Biochemist: A tryptophan on a strand stands out at this site on the DUF3757 domain-containing protein from Paraburkholderia.

The target sequence is: MKKSILIFHIAVSASWYASAETLERCPVISEISKEGIWYTATAVPNDAEGMWLGVAPDDDDRIKRFTSATFYPAKDSDSGPPALVNCSYELRNGRHADLRFVPRPPRPTLGVDESMWRRKNGPYGRSYYECTAVAGSGCSFYLARRSNKP

Our starting minibinder, 72 residues long, is: MIEIELTNEELIEVLREILKYFEENGVPPEEKNNDKIVTALLKEAENGQEFDAKLYIDDDGDLYIEFKYKKR

Folding the sequences together gives this model.
């Protein structure tokens, strides 16, 4: 594996299109790399769709196990924040690392199967969805991109 | 898409502006990870860690920062 590329995304606008859907999932432990304070993984199974990025709490603490995934749907407003998928992992020291999905531009539509993810009421009055499968590979979400012409 | 390579000094300034934005507008739950990431990257850059960094804006106006440790 070559150098890690870390991408940070801040939403300034939202656009909505119909497009093809693919399934992505939380990385399993073997798919996560650490460089310095950064946990990274390429998107799985489609590495061209983006990457996963998180901050290690401190020096080298190794990931022990996957704990849960969290999905915040995008708001319906033009100025609202985009959807977020976060995968949480317990570290050997008992702390947690959170890896967020960073899609490649342009921003896709993200969603979850509500029969597989449990809806919860979060802080700040936001509903979110949680998946607690045994491994990250059990927490899938769909990703849809706008079609475009070359 | 517009791509701009950033020096470490420019990276620090962009990160400070993002954190200022979060401070002035609040950090919603879906941005908590971004707040943590930007804070950690700024801390490393201010402590002298060098990065190869790019700033780009896609056709929807979304802002991205790509960074990696500079190779020696």
């Amino acid at each position: 594996m070559k150098k890690s590329i870390l991408i940070f995304h801040i939403a300034v606008s939202a656009s909505w299109y119909a497009s093809a859907e693919t399934l992505e999932r939380c990385p399993v432990i073997s798919e996560i790399s650490k460089e310095g304070i950064w946990y990274t993984a390429t998107a799985v199974p489609n590495d061209a769709e983006g990457m996963w990025l998180g901050v290690a709490p401190d020096d080298d603490d190794r990931i022990k196990r996957f704990t849960s995934a969290t999905f915040y749907p995008a708001k319906d407003s033009d100025s609202g924040p985009p959807a977020l998928v976060n995968c949480s992992y317990e570290l050997r020291n008992g702390r947690h690392a959170d890896l967020r999905f960073v899609p490649r531009p342009p921003r896709p539509t993200l969603g979850v199967d509500e029969s597989m993810w449990r809806r919860k009421n979060g802080p700040y009055g936001r509903s979110y969805y949680e998946c607690t499968a045994v491994a990250g590979s059990g927490c899938s979400f769909y990703l849809a991109r706008r079609s475009n012409k070359p | 898409m517009i791509e701009i390579e950033l020096t470490n000094e420019e990276l620090i300034e962009v990160l400070r502006e993002i954190l200022k934005y979060f401070e002035e507008n609040g950090v919603p739950p879906e941005e908590k990870n971004n707040d943590k990431i930007v804070t950690a990257l700024l801390k490393e850059a201010e402590n002298g860690q060098e990065f190869d960094a790019k700033l780009y804006i896609d056709d929807d106006g979304d802002l991205y920062i790509e960074f990696k440790y500079k190779k020696r």

How do they meet?

Structural biologist: The structures and every shift in binding here come from computation, not measurement. The binder's second helix and third strand gather around that tryptophan, target W38. The helix also reaches target R100 and R126, while the binder's second and third strands meet a target loop bearing P105 and R107. Each step makes replacements in the incumbent, the best binder design so far.

Biochemist: What do I18L and D62Y do together?

Structural biologist: Predicted binding is reduced. In the first helix, leucine loses isoleucine's contact with target F8. On the third strand, tyrosine rests against target R107, where aspartate forms a salt bridge. Binder P29 also leaves target Y72. Either replacement could be responsible.

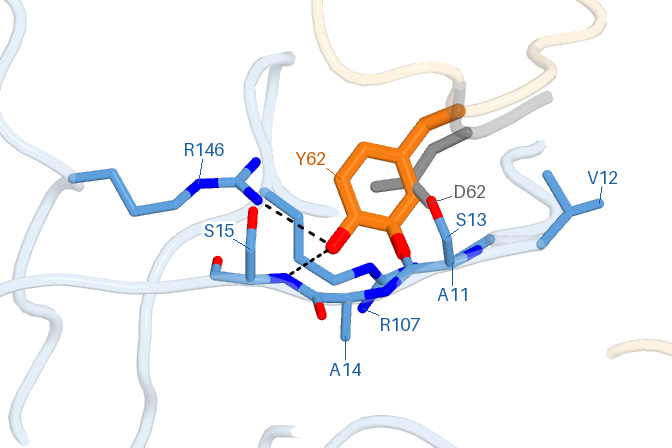
D62Y near target R107 and R146, with the old side chain gray, the new one orange and target residues blue. These views use one predicted model apiece and draw its polar contacts as dashes; only those that persist from model to model count as bonds in the text.

Biochemist: And I37W with V38M?

Structural biologist: That variant is a far poorer predicted binder, with no reliable placement on the target. Binder I37, in the second helix, nestles against target W38, L53 and R100, whereas binder V38 makes no lasting contact. Tryptophan may be too bulky there, though methionine could contribute.

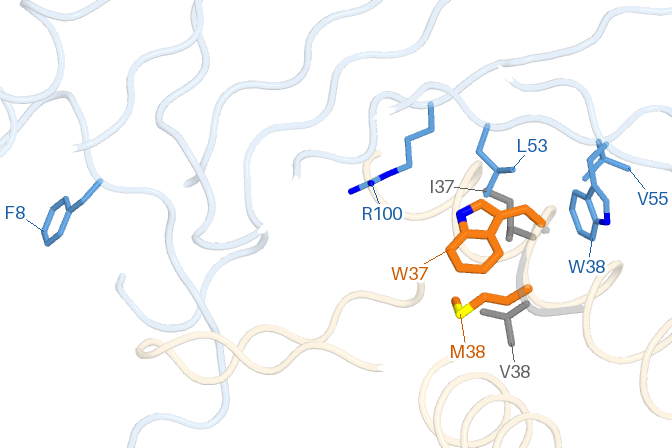
I37W and V38M with target W38, L53, V55 and R100.

Biochemist: What about F67A alone?

Structural biologist: It is predicted to bind far worse. The third strand's phenylalanine lies against target W38, and with alanine no dependable complex emerges. A methyl group probably cannot replace the ring's broad nonpolar surface.

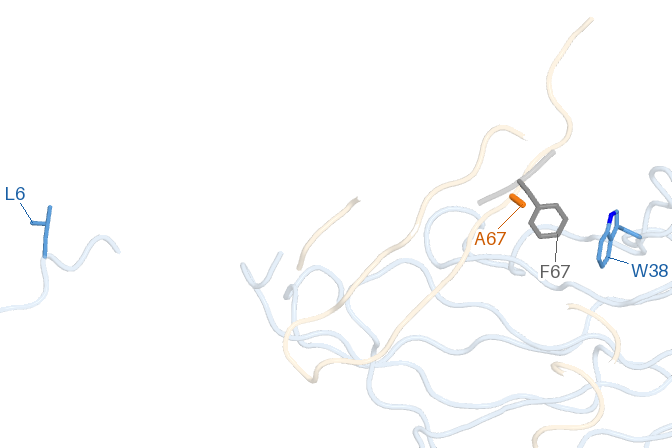
F67A beside target L6 and W38.

Biochemist: Suppose we pair F67R with L63I.

Structural biologist: Predicted binding is greatly reduced, and the binder's placement is uncertain. Binder L63 only grazes target F8 and I10. I suspect the charged arginine is a poor substitute for a ring beside target W38, but this step doesn't isolate it.

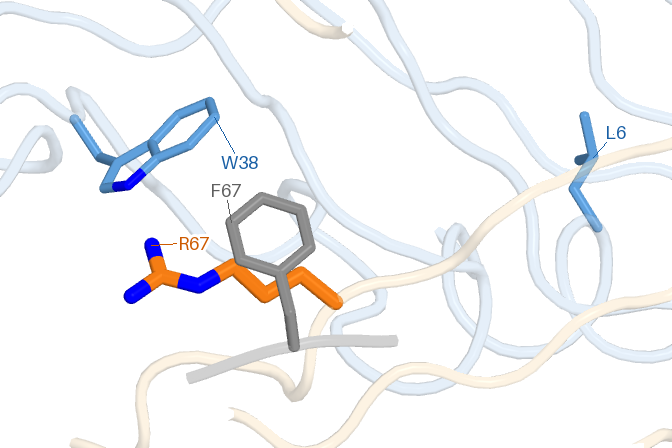
F67R beside target L6 and W38.

Biochemist: How does A40M fare?

Structural biologist: It makes a much poorer predicted binder. This second-helix alanine sits against target W38 and V55. Methionine keeps V55 but exchanges W38 for target I37. Binder P29 also loses target Y124, and binder K36 its salt bridge to target D98. Perhaps the longer side chain stops the helix from seating closely.

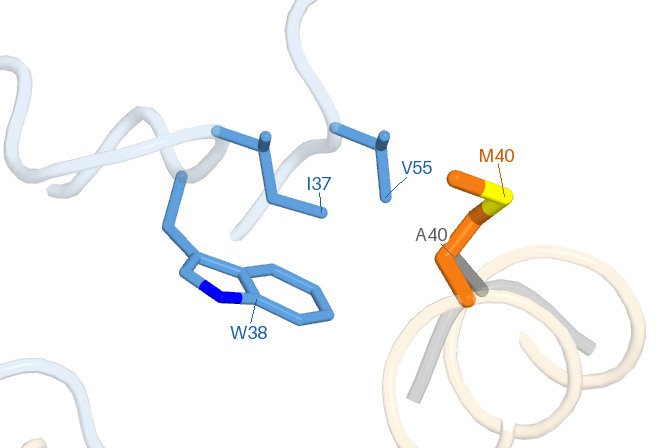
A40M among target I37, W38 and V55.

Biochemist: And next door, L41E?

Structural biologist: The variant is predicted to bind much worse. Leucine touches target W38, while the glutamate version has no trustworthy bound arrangement. Burying a carboxylate against the indole ring would likely be costly.

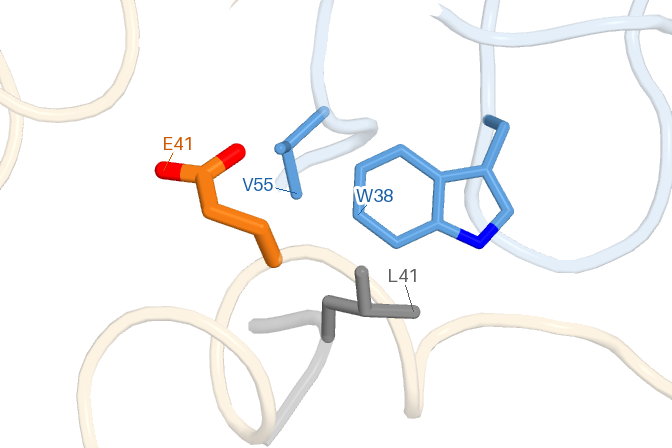
L41E overlaid on the incumbent's pose, near target W38 and V55.

Biochemist: What happens with D62N?

Structural biologist: Predicted binding is sharply reduced. Asparagine resembles aspartate in shape but is neutral, and it merely brushes target R107. The salt bridge seems to go with nothing to compensate for it.

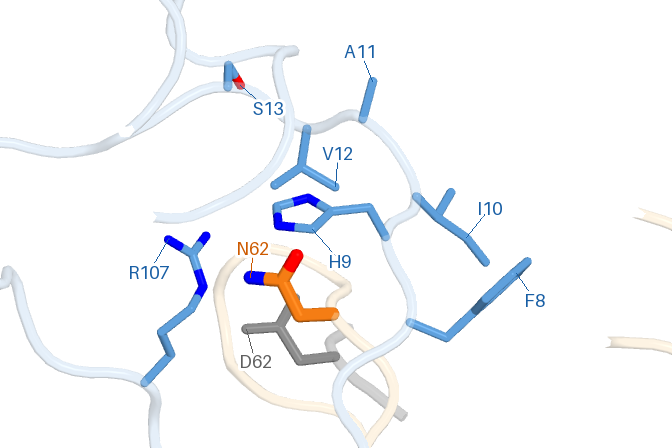
D62N with target R107 and the stretch from F8 to S13.

Biochemist: What does K32H do?

Structural biologist: Predicted binding is essentially unchanged, so the incumbent stays. Neither residue at this second-helix position steadily contacts the target. Binder I37 gains target V55, while binder K36 loses its salt bridge to target D98, suggesting that bridge is dispensable.

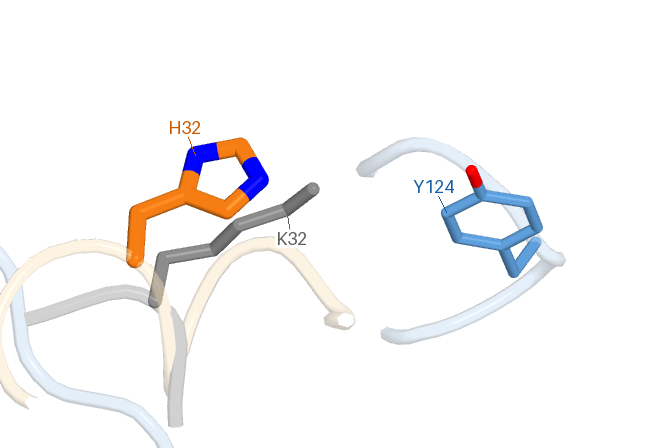
K32H shown with target Y124.

Biochemist: How about E30K with Y56R?

Structural biologist: They give a far poorer predicted binder, without a credible docked position. Binder E30, in the second helix, lies against target Y72, P81 and L84 and pairs with target R126, which lysine might repel. But arginine also replaces a second-strand ring resting on target P105, so the cause is unresolved.

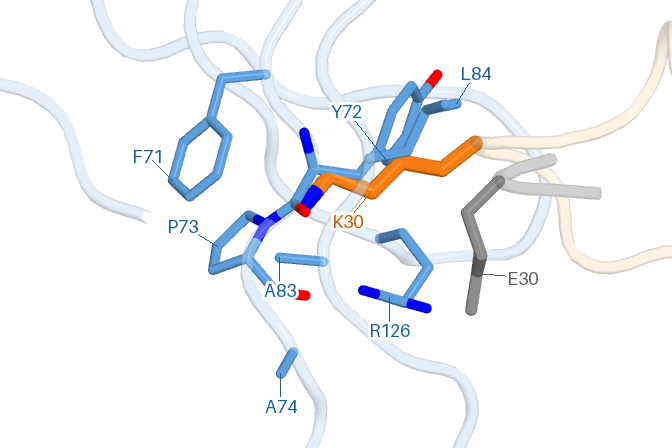
E30K overlaid on the incumbent's pose, near target Y72, L84 and R126.

Biochemist: And I65Y?

Structural biologist: It is predicted to bind far worse, and no reliable complex appears. This third-strand isoleucine only skims target L6 and I7, so its contacts don't explain a loss that large.

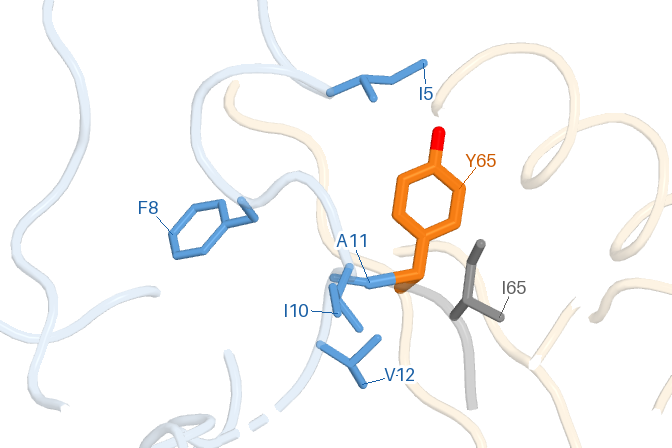
I65Y with target I5, F8 and I10.

Biochemist: What comes of E30M plus F67N?

Structural biologist: Predicted binding is greatly reduced, leaving the bound geometry in doubt. Methionine cannot form glutamate's salt bridge with target R126, and small, polar asparagine lacks the ring that meets target W38. Given F67A, losing that ring might suffice.

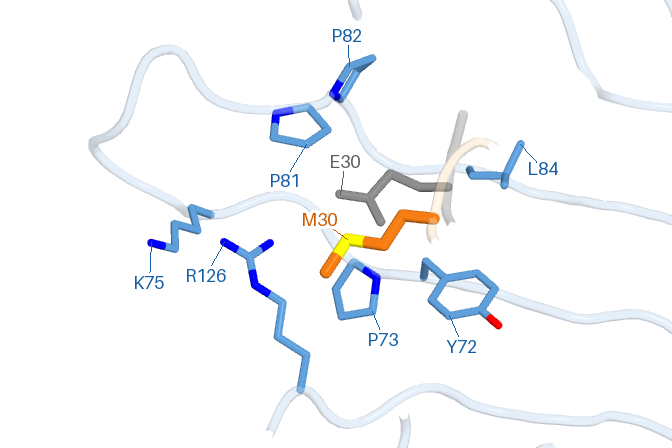
E30M near target Y72, P81, L84 and R126.

Biochemist: What about N33V?

Structural biologist: It is a better predicted binder and becomes the incumbent. In the second helix, asparagine hydrogen-bonds to target N86 and touches R100. Valine instead fits against target N86, D98 and R100. Even polar residues have carbon surfaces, which valine may cover well while shedding water more cheaply. Elsewhere, binder D58 gains target P106, binder P29 loses target Y72 and Y124, and binder E30 loses target P81.

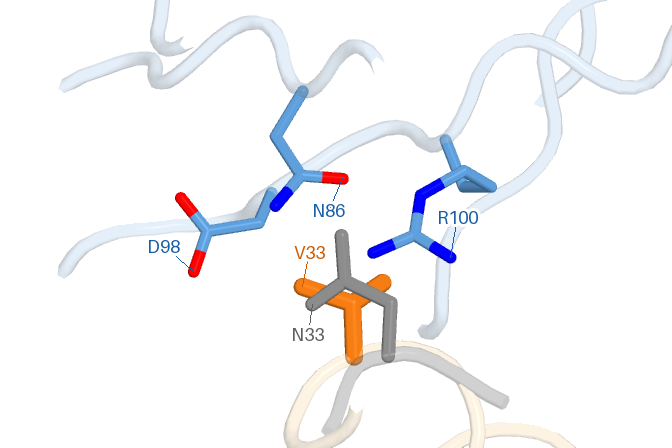
N33V among target N86, D98 and R100.

Biochemist: On that background, what does L41F do?

Structural biologist: Predicted binding is severely reduced, with no convincing placement. Phenylalanine is nonpolar like the leucine that meets target W38, but larger and flatter. Together with L41E, this suggests that both shape and polarity matter here.

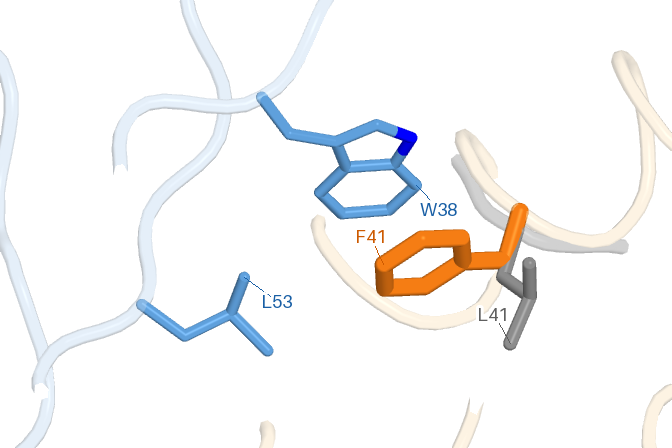
L41F overlaid on the incumbent's pose, beside target W38 and L53.

Biochemist: And V33K with Y64V?

Structural biologist: That pair is predicted to bind much worse, and the complex is ill defined. Lysine puts a long, positive side chain where valine meets target N86, D98 and R100. On the third strand, Y64V removes a ring lying against target P105. Either could upset the fit.

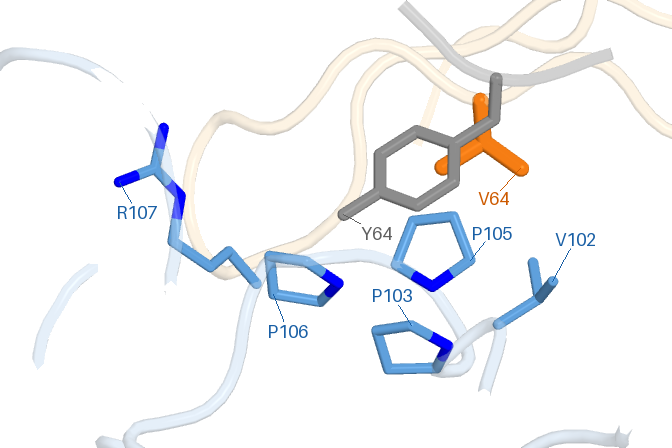
Y64V overlaid on the incumbent's pose, near target V102, P105 and R107.

Biochemist: How do D35H and Y56I fare?

Structural biologist: Predicted binding is improved, and both carry forward. Binder position 35, in the second helix, has no persistent target contact before or after. At binder position 56, isoleucine only brushes target P105, where tyrosine sits firmly. These contacts don't account for the gain, and neither replacement can take sole credit.

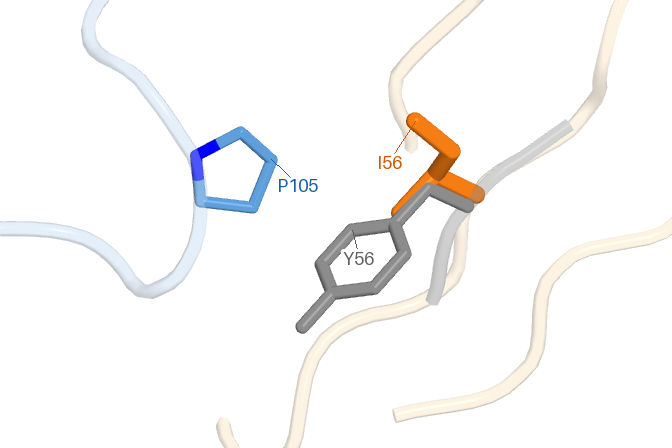
Y56I beside target P105.

Biochemist: What about M1R with Y64I?

Structural biologist: Predicted binding is about the same, so neither is kept. At the binder's N-terminus, arginine makes lighter contact with target P105 than methionine does. Binder I64 retains target P105 but drops V102, and binder D58 loses target P106. A ring at binder position 64 apparently isn't essential in this setting.

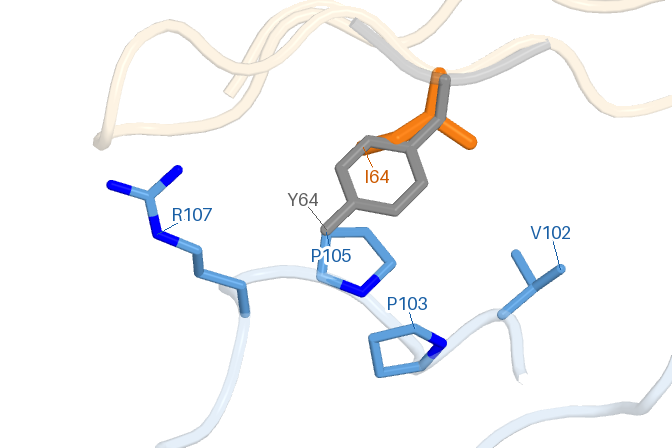
Y64I near target V102, P103, P105 and R107.

Biochemist: And D62V together with E66N?

Structural biologist: This variant is predicted to bind better and takes over as incumbent. Valine trades the salt bridge for packing against target P82 and R107. Along the same strand, asparagine meets target H9, where the incumbent's glutamate has no stable contact. The binder shifts, its K36 reaching target V55 and its Y64 hydrogen-bonding to the backbone of target R107. These contacts may supply the compensation D62N lacks, though the two replacements' contributions can't be separated.

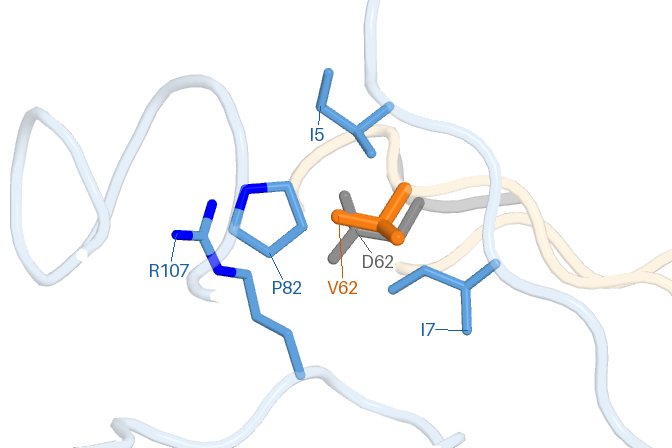
D62V with target I5, I7, P82 and R107.

Biochemist: What happens with D58V?

Structural biologist: It leaves predicted binding roughly level, and the incumbent stands. This second-strand valine keeps target P106 but loses aspartate's hydrogen bond to the backbone of target R107. As the binder moves, its M1 leaves target P106. Its loop residue D60 reaches that proline and swaps a salt bridge with target R107 for hydrogen bonding, possibly offsetting the loss.

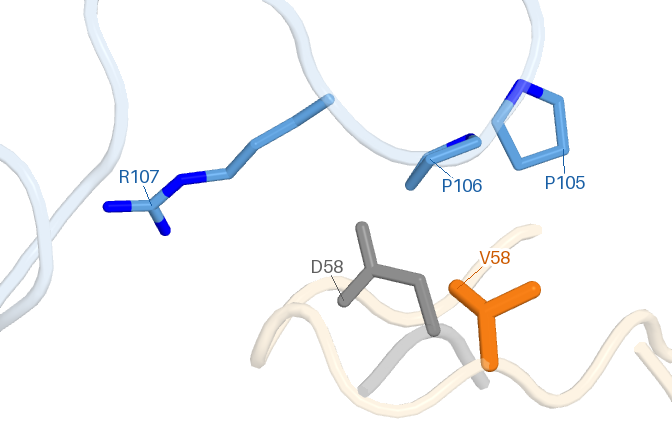
D58V beside target P105, P106 and R107.

Biochemist: And D58S with Y64F?

Structural biologist: The result is a poorer predicted binder. Serine still touches target P106, and phenylalanine lies against target P103 and P105, but neither keeps the hydrogen bond to the backbone of target R107. The binder repositions: its E30 gains packing with target R126, while its M1 and V62 lose target P106 and P82, respectively. Giving up that backbone bonding at both positions may be the cost.

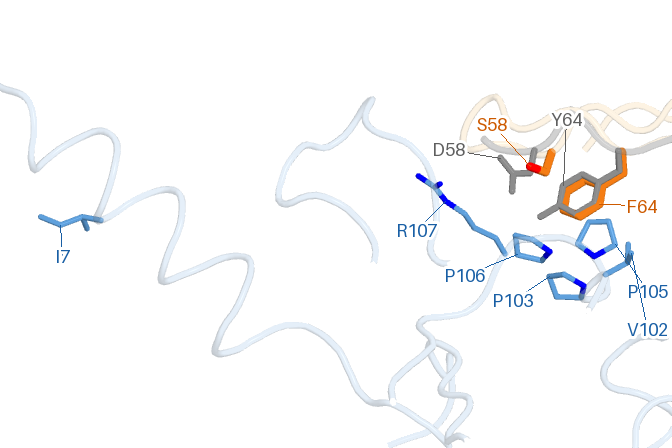
Y64F and D58S near target P103, P105, P106 and R107.

Biochemist: Which design ranks highest overall?

Structural biologist: The one carrying N33V, D35H, Y56I, D62V and E66N. It is a far better predicted binder than the start, with a confidently modelled interface.

Its sequence is: MIEIELTNEELIEVLREILKYFEENGVPPEEKVNHKIVTALLKEAENGQEFDAKLIIDDDGVLYINFKYKKR

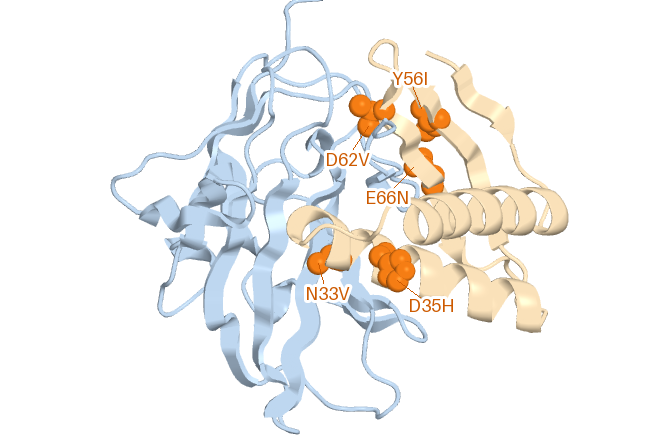
The whole final complex, with the target pale blue, the binder pale orange and side chains that differ from the start as orange spheres.

Biochemist: So what does this target want from a binder?

Structural biologist: The predictions favor a close nonpolar fit around target W38, with aliphatic side chains at binder positions 37 and 41, a small one at 40 and an aromatic ring at 67. Binder Y69 adds packing there, and binder E44 a hydrogen bond. They also favor compact valine at binder position 33, and retain binder E30 opposite target R126 and binder N34 bonded to target R100.

Along the target's loop from P105 to R107, the preferred design combines packing from binder I56 and V62 with hydrogen bonds from binder D58 and Y64 to the target backbone, although much of that evidence comes from paired replacements.

In the binder, the predictions argue against extra bulk at 40, 41, 65 and probably 37, negative charge at 41, losing the ring at 67, and removing the charge at 62 without compensating contacts.